The target is DPH4-like from Pectinidae, possibly a single domain of it: MVLHTITFRNNAVFEGLKVARYPKNITLKVLKIMEDLYNILECQKCAKQEDLKKSYQRLALRFHPDKQSEEEKETSTAMFVRVNHAWKILSDNNLRQKYDAAWTQRCLAQDWPIQDEVEIGDFVQGESEGSEEESTFFYMCRCGGNHILFESDITLRLDIVCCDTCSLTIRVLYTDTDV

The starting minibinder is: SRLRRFLRIADRRLARLRRLSRRGSRRSLERFYQNYRYILNRYRGFSDRIDREINRFLRRIERIRRRASQ

Co-folded model of the target and the binder:
Amino acid sequence: MVLHTITFRNNAVFEGLKVARYPKNITLKVLKIMEDLYNILECQKCAKQEDLKKSYQRLALRFHPDKQSEEEKETSTAMFVRVNHAWKILSDNNLRQKYDAAWTQRCLAQDWPIQDEVEIGDFVQGESEGSEEESTFFYMCRCGGNHILFESDITLRLDIVCCDTCSLTIRVLYTDTDV
Amino acid sequence: SRLRRFLRIADRRLARLRRLSRRGSRRSLERFYQNYRYILNRYRGFSDRIDREINRFLRRIERIRRRASQ
């Protein structure tokens, strides 16, 4: 990648890009940031697994593509995907613990200066040190250190990532095709 | 290994935190402290050993931050 990625685009639509009104000939990359999964499931952060399951079942049924008119199908499918993702993370106690920690730290980091916005596809997969270790992905910091993502971080769509050596911070941008 | 990478990062940042606690501004110390906690917590869940090390480092860096705020 060139040293100056453009584009921190001063475009106000990075969060939650909307599909243009002329979508048939335009493929817009939907760039997503880390979401509040409890808000998606309409539950509190202290919710028990049974409450999360009840909410998931209700929302999955509500937004199921088979239940929607043709006009509502695109919006409902997007919500159905988000609801399923939230359930995938919150129903697994290990992933839930990782998500809770990551979300808490993301909230603390929101005031940190973002030096660059980097698409997940610009990360380079590192060498595995063990045959069964989770893959690690790197984006080089201008200080010579790295911004590091683990596969579990990508599953959680972790978006605010500090250099392992200095204080510089990037925002990682995900698309639906990056899952 | 992931443990070795974690310990190397944690030790390097501990040294920097101690330097900031002695000579840095309060604002720089607090920002670095929050950043350091963030990095440590990114390693949570990989193994019991790493989780124990995270907890030890978190306690130690909190003490350093508190002493600097006297």
């Amino acid at each position: 990648m060139v040293l100056h990625t453009i584009t921190f685009r001063n475009n106000a639509v990075f969060e939650g890009l909307k599909v243009a009104r002329y979508p048939k000939n335009i493929t817009l990359k939907v760039l997503k940031i880390m979401e509040d999964l409890y808000n998606i499931l309409e539950c509190q952060k202290c919710a028990k697994q049974e409450d999360l399951k009840k909410s998931y079942q209700r929302l999955a049924l509500r937004f199921h593509p088979d239940k929607q008119s043709e006009e509502e199908k695109e919006t409902s499918t997007a919500m159905f995907v988000r609801v399923n993702h939230a359930w995938k993370i919150l129903s697994d106690n290990n992933l839930r613990q990782k998500y809770d920690a990551a979300w808490t730290q993301r909230c603390l980091a929101q005031d940190w200066p973002i030096q660059d916005e980097v698409e997940i596809g610009d990360f380079v997969q590192g060498e595995s040190e063990g045959s069964e270790e989770e893959s690690t992905f790197f984006y080089m910091c201008r200080c010579g250190g790295n911004h590091i993502l683990f596969e579990s971080d990508i599953t959680l769509r972790l978006d605010i990532v500090c250099c392992d050596t200095c204080s510089l911070t990037i925002r990682v941008l995900y698309t639906d095709t990056d899952v | 290994s992931r443990l070795r990478r974690f310990l190397r990062i944690a030790d390097r940042r501990l040294a920097r935190l101690r330097r900031l606690s002695r000579r840095g501004s309060r604002r720089s110390l607090e920002r670095f402290y929050q950043n350091y906690r963030y990095i440590l917590n990114r390693y949570r869940g990989f193994s019991d050993r790493i989780d124990r090390e995270i907890n030890r480092f978190l306690r130690r860096i909190e003490r350093i931050r508190r002493r600097a705020s006297q």

All structures and binding effects here are computed estimates that await experimental confirmation.

In the first round, incorporating Arg13 to Asp and Tyr38 to Glu into the binder is predicted to reduce affinity. In the starting design, Tyr38 on helix 2 rests against the target's Gln105, Trp112 and Cys162 and hydrogen bonds to the backbone of its Ile160. Arg13, on helix 1, only grazes the target loop from Cys163 to Cys166. The variant cannot be placed reliably. Losing the aromatic ring may hurt, as may putting an acid near the target's Asp164. The starting design remains the baseline.

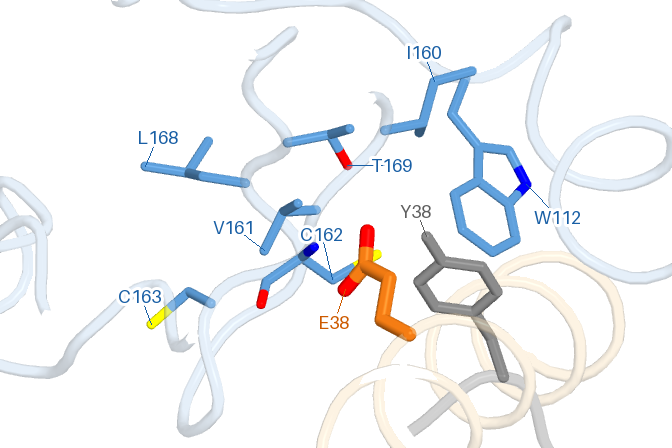
Tyr38 to Glu is overlaid on the earlier pose near target Trp112, Ile160 and Cys162, with the old side chain gray, the new one orange and target residues blue. These views use one predicted model apiece and draw its polar contacts as dashes; only those that persist from model to model count as bonds in the text.

In the second round, our model suggests that Asn35 to His with Gly45 to Asp hinders recognition of the target. The binder's Asn35, on helix 2, lies against target Trp112 and Cys162, while its Gly45 sits in a loop without lasting contact. No dependable pose emerges. Histidine may fit poorly, or the loop may need the flexibility of glycine. Neither replacement is kept.

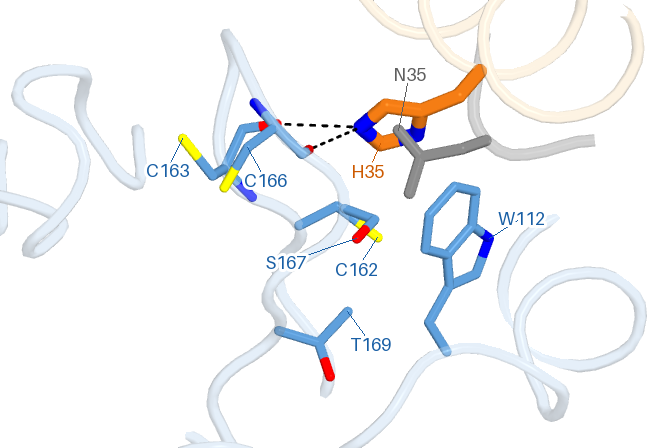
Asn35 to His is shown beside target Trp112, Cys162, Ser167 and Thr169.

Given Arg13 to His and Gln34 to Phe in round three, the model would expect diminished binding. Both original residues are peripheral: Arg13 skims the target loop around Asp164, and Gln34, on helix 2, brushes target Leu108 and Trp112. Such light contacts do little to explain the loss, and the variant's placement is uncertain. The baseline stands.

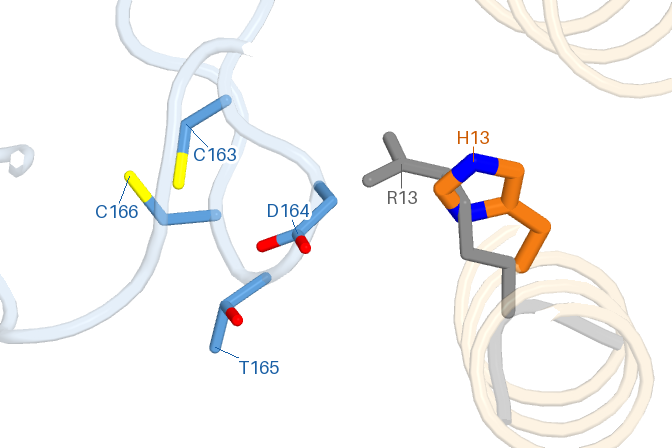
Arg13 to His is shown with the target loop from Cys163 to Cys166.

Round four tests Arg13 to Phe alone, and as a result predicted affinity is neither clearly gained nor lost. The new ring settles against target Asp164. Elsewhere, binder Tyr38, Asn41 and Phe46 pick up contacts with target Ala109, Gln105 and Glu134, respectively, while binder Arg5 leaves target Phe138. Position 13 apparently tolerates a large neutral side chain, but added contact need not mean added affinity. The baseline keeps Arg13.

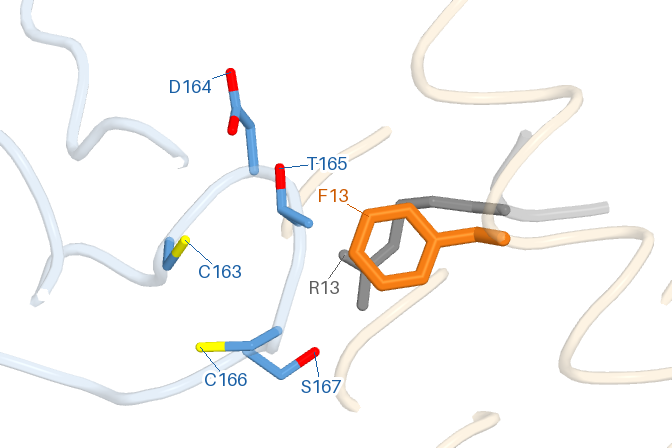
Arg13 to Phe is shown with target Asp164 and its loop neighbors.

What the fifth round's pair, Arg5 to Ser and Arg31 to Phe, does to modelled binding is reduce it. In the baseline, Arg5 on helix 1 leans on target Phe138, and Arg31 on helix 2 just reaches target Trp112. Serine is probably too short to cover Phe138, but without a trustworthy pose either replacement could be responsible. Both are dropped.

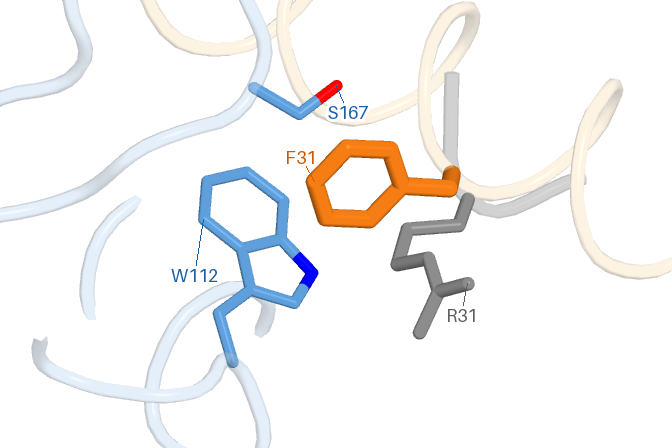
Arg31 to Phe is overlaid on the earlier pose near target Trp112 and Ser167.

Following Arg31 to Leu and Asn35 to Gln in round six, the complex shows improved predicted binding. Where arginine made only glancing contact, Leu31 nestles against target Trp112 and Pro113, a nonpolar surface suited to an aliphatic side chain. Gln35 keeps the contacts with target Trp112 and Cys162 and, being one methylene longer than asparagine, also hydrogen bonds to the target's Thr169 and Ser167 backbone. Binder Arg12 and Asn41 gain contacts with target Thr165 and Gln105, respectively. Either replacement could account for the gain, and both enter the new baseline.

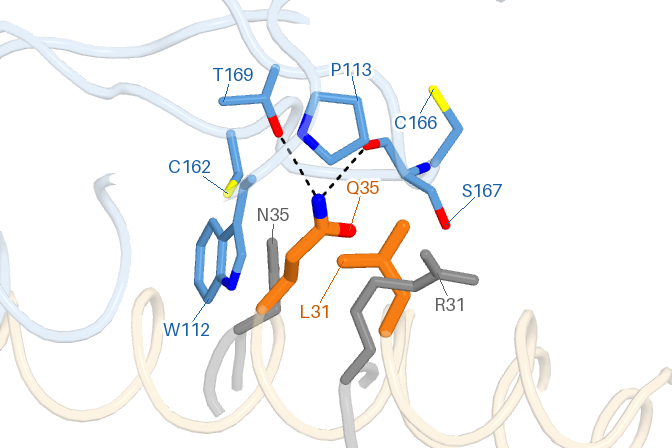
Asn35 to Gln and Arg31 to Leu are shown with target Trp112, Pro113, Ser167 and Thr169.

In round seven, incorporating Arg12 to Ala, Arg16 to Met and Arg42 to Gln is expected to reduce affinity sharply. On helix 1 of the baseline, Arg12 hydrogen bonds to target Thr165 and Arg16 touches target Cys166. Arg42, on helix 2, forms a salt bridge with the target's Asp153, hydrogen bonds to its Ile148 backbone and lies along its Leu158. Glutamine can donate hydrogen bonds but cannot supply that charge. This is a plausible cause, although the variant has no reliable pose and loses two other arginines as well. The baseline is unchanged.

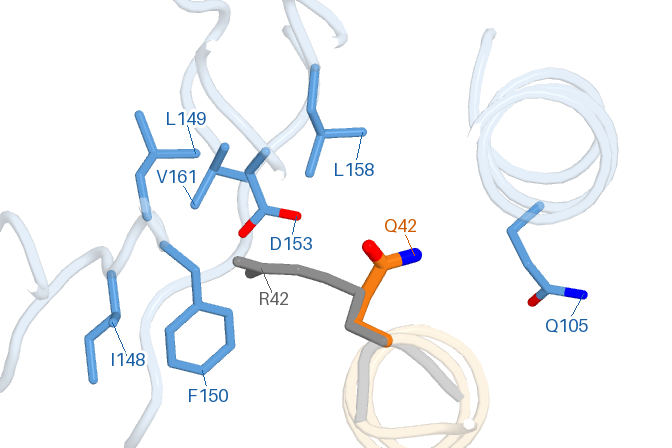
Arg42 to Gln is overlaid on the earlier pose near target Ile148, Asp153 and Leu158.

For round eight, our model suggests that Ser1 to Ala with Arg42 to Ala severely hinders recognition. Ser1, at the binder's tip, hardly meets target Glu133, whereas alanine at 42 lacks both the reach and the charge to engage target Ile148 and Asp153. The variant finds no convincing placement. Suspicion falls mainly on the loss of Arg42, though this pair does not isolate it, and neither replacement is retained.

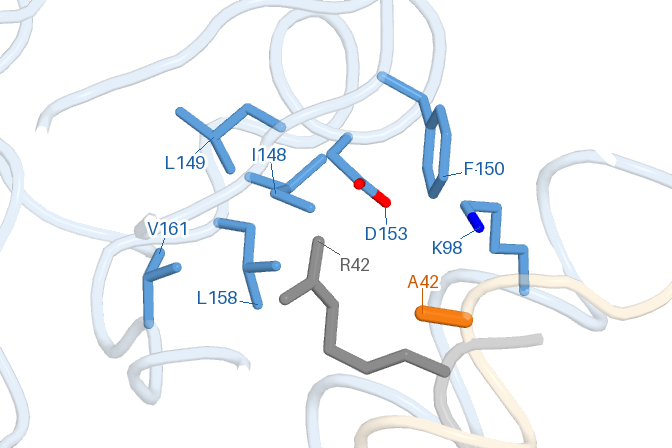
Arg42 to Ala is shown with target Ile148, Phe150, Asp153 and Leu158.

Given Gln35 to Phe alone in round nine, the model would expect greatly diminished binding. A phenyl ring cannot reproduce the amide's hydrogen bonds to target Ser167 and Thr169, and it may crowd the space beside target Trp112 and Cys162. With no secure pose this remains an inference, but an aromatic neighbor evidently does not guarantee a home for another ring. Gln35 stays.

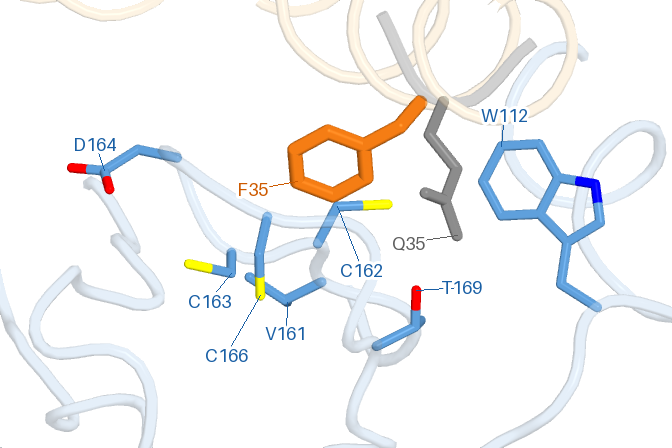
Gln35 to Phe is overlaid on the earlier pose near target Trp112, Cys162 and Thr169.

As a result of Ser69 to Met in round ten, predicted affinity is gained. The position lies near the end of binder helix 3, and neither side chain makes lasting contact with the target. Elsewhere, binder Asn41 loses its packing against target Gln105. The contacts do not explain this improvement. Met69 joins the baseline.

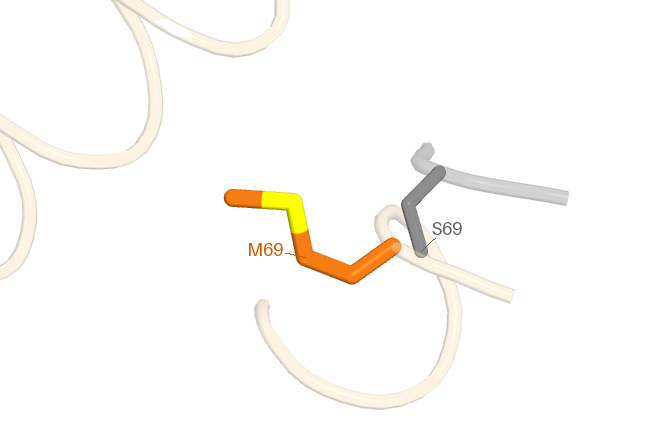
Ser69 to Met is shown with no target residue close enough to draw.

What round eleven's Arg42 to Phe does to computed binding is reduce it drastically, leaving no reliable pose. Here position 42 is tested alone. Phenylalanine offers bulk that could in principle cover target Leu158, but nothing to pair with the target's Asp153 or Ile148 backbone. Together with the glutamine and alanine variants, this suggests that the site needs a long, positively charged hydrogen bond donor. Arg42 is retained.

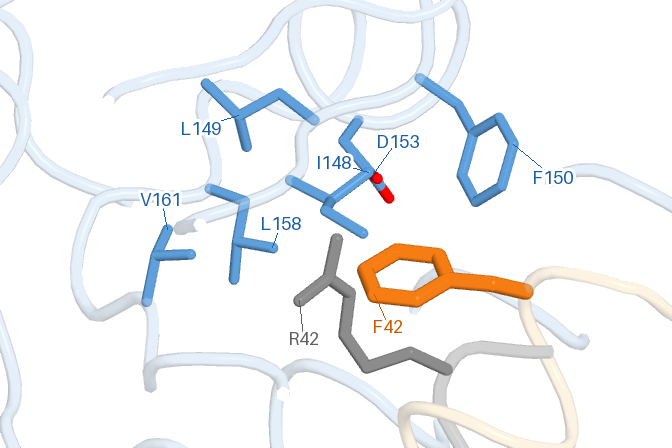
Arg42 to Phe is shown among target Ile148, Phe150, Asp153 and Leu158.

Following Arg2 to Lys and Tyr43 to Met in round twelve, the modelled complex shows impaired binding. In the baseline, Arg2 on helix 1 hydrogen bonds through its own backbone to target Glu132 and also bonds to the backbone of target Glu134. Lysine keeps the charge and touches target Glu133 and Glu134, but makes neither bond. On helix 2, Met43 still meets target Phe150, though without tyrosine's aromatic ring. Either difference could matter, and the pair is set aside.

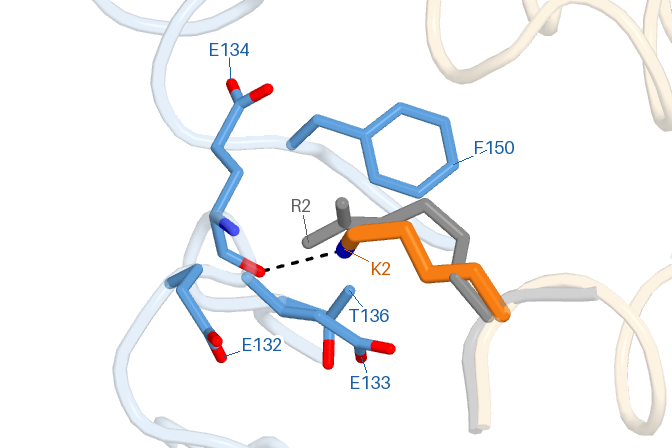
Arg2 to Lys is shown with target Glu132, Glu133, Glu134 and Phe150.

In round thirteen, incorporating Arg5 to Glu is predicted to cut affinity steeply. Arginine lies against target Phe138, while glutamate holds no steady contact. Binder Arg2 also loses its hydrogen bond to the target's Glu134 backbone, and binder Phe46 parts from target Phe150. An aromatic face generally suits a cation better than an anion, and the target's glutamate-rich loop may repel the new acid. The baseline keeps Arg5.

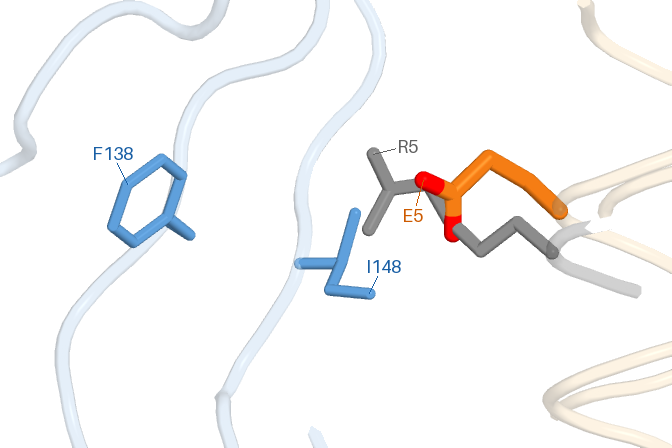
Arg5 to Glu is shown beside target Phe138 and Ile148.

In round fourteen, our model suggests that combining Gln34 to Tyr, Gln35 to Leu and Tyr38 to Leu strongly hinders recognition. In the baseline, these helix 2 residues all gather around target Trp112. Gln35 also hydrogen bonds to target Ser167 and Thr169, and Tyr38 to the target's Ile160 backbone. Leucine side chains cannot make those bonds, which may explain the loss, but the variant's pose is unresolved and the replacements cannot be judged separately. None is carried forward.

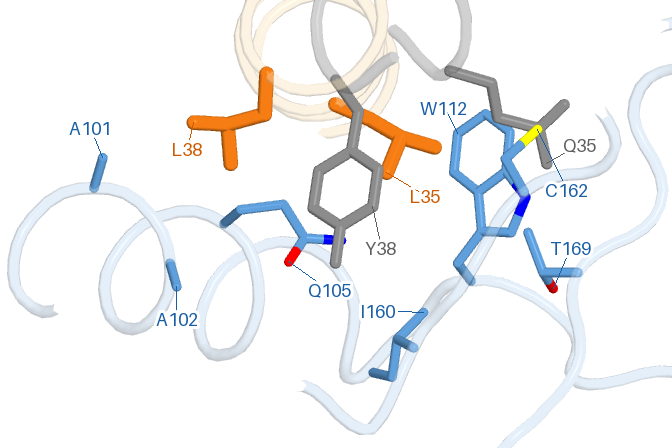
Tyr38 to Leu and Gln35 to Leu are shown with target Gln105, Trp112, Ile160 and Thr169.

Given Leu31 to Met in round fifteen, the model would expect diminished binding. In the current baseline, leucine sits against target Trp112, whereas methionine contacts target Pro113 instead. Both side chains are nonpolar, so shape probably matters, with branched leucine covering the indole better than a flexible, unbranched chain. Leu31 stays.

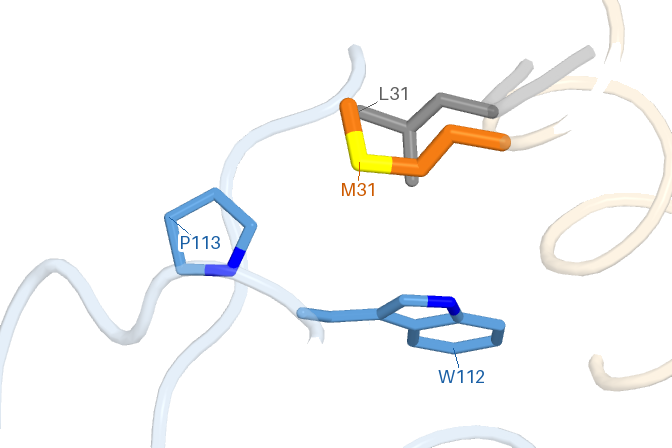
Leu31 to Met is shown with target Trp112 and Pro113.

As a result of Phe6 to Leu, Asp11 to Glu and Ala15 to Pro in round sixteen, computed affinity is gained. All three lie on binder helix 1, and none holds a contact with the target before or after. Elsewhere, binder Arg2 trades its hydrogen bond to the backbone of target Glu134 for a salt bridge with that residue, while binder Phe46 loses touch with it. Binder Arg13 gains packing against target Thr165, and binder Asn41 hydrogen bonds to target Gln105. The effect seems indirect, perhaps an adjustment of the helix, which proline can bend, but no single replacement can take the credit. All three enter the baseline.

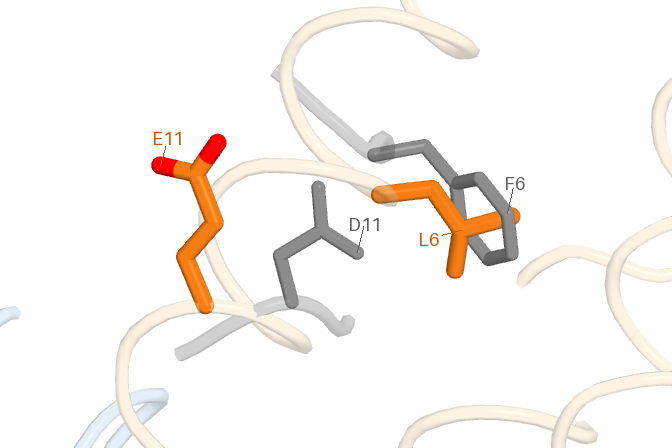
Phe6 to Leu and Asp11 to Glu are shown with no target residue close enough to draw.

This baseline is the best design overall, with a confidently modelled interface and far better predicted binding than the start. It carries Phe6 to Leu, Asp11 to Glu, Ala15 to Pro, Arg31 to Leu, Asn35 to Gln and Ser69 to Met.

Its sequence is: SRLRRLLRIAERRLPRLRRLSRRGSRRSLELFYQQYRYILNRYRGFSDRIDREINRFLRRIERIRRRAMQ

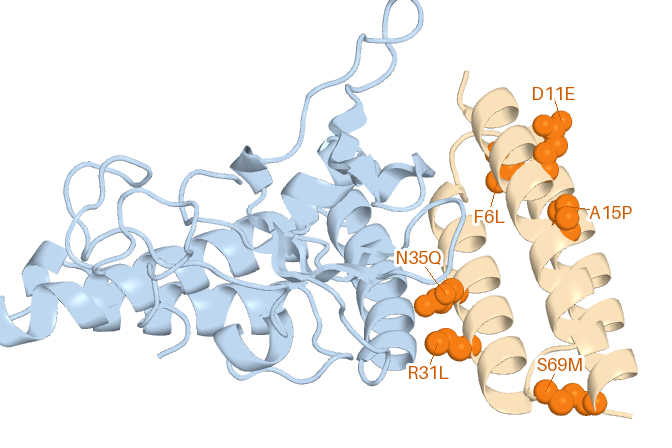
The whole final complex is shown with the target pale blue, the binder pale orange and the side chains that differ from the start as orange spheres.

The predictions favor a binder whose helix 2 combines nonpolar packing with well-placed polar groups. Single replacements support arginine at 42 for the target's Asp153 and Ile148 backbone, glutamine at 35 for its Ser167 and Thr169, and leucine at 31 for its Trp112. Tyrosines at 38 and 43 also appear useful, against target Trp112 and Phe150 respectively, though they are changed only in combination. On helix 1, the predictions favor arginine at 5 against target Phe138 and, less certainly, at 2 beside the target's acidic loop, while position 13 accepts arginine or phenylalanine.

They disfavor an acid at binder position 5, loss of the charge at 42, and nonpolar side chains in place of the hydrogen bonding ones at 35 and 42. Positions away from the interface are worth exploring too, since predicted binding can improve through residues that make no steady contact with the target.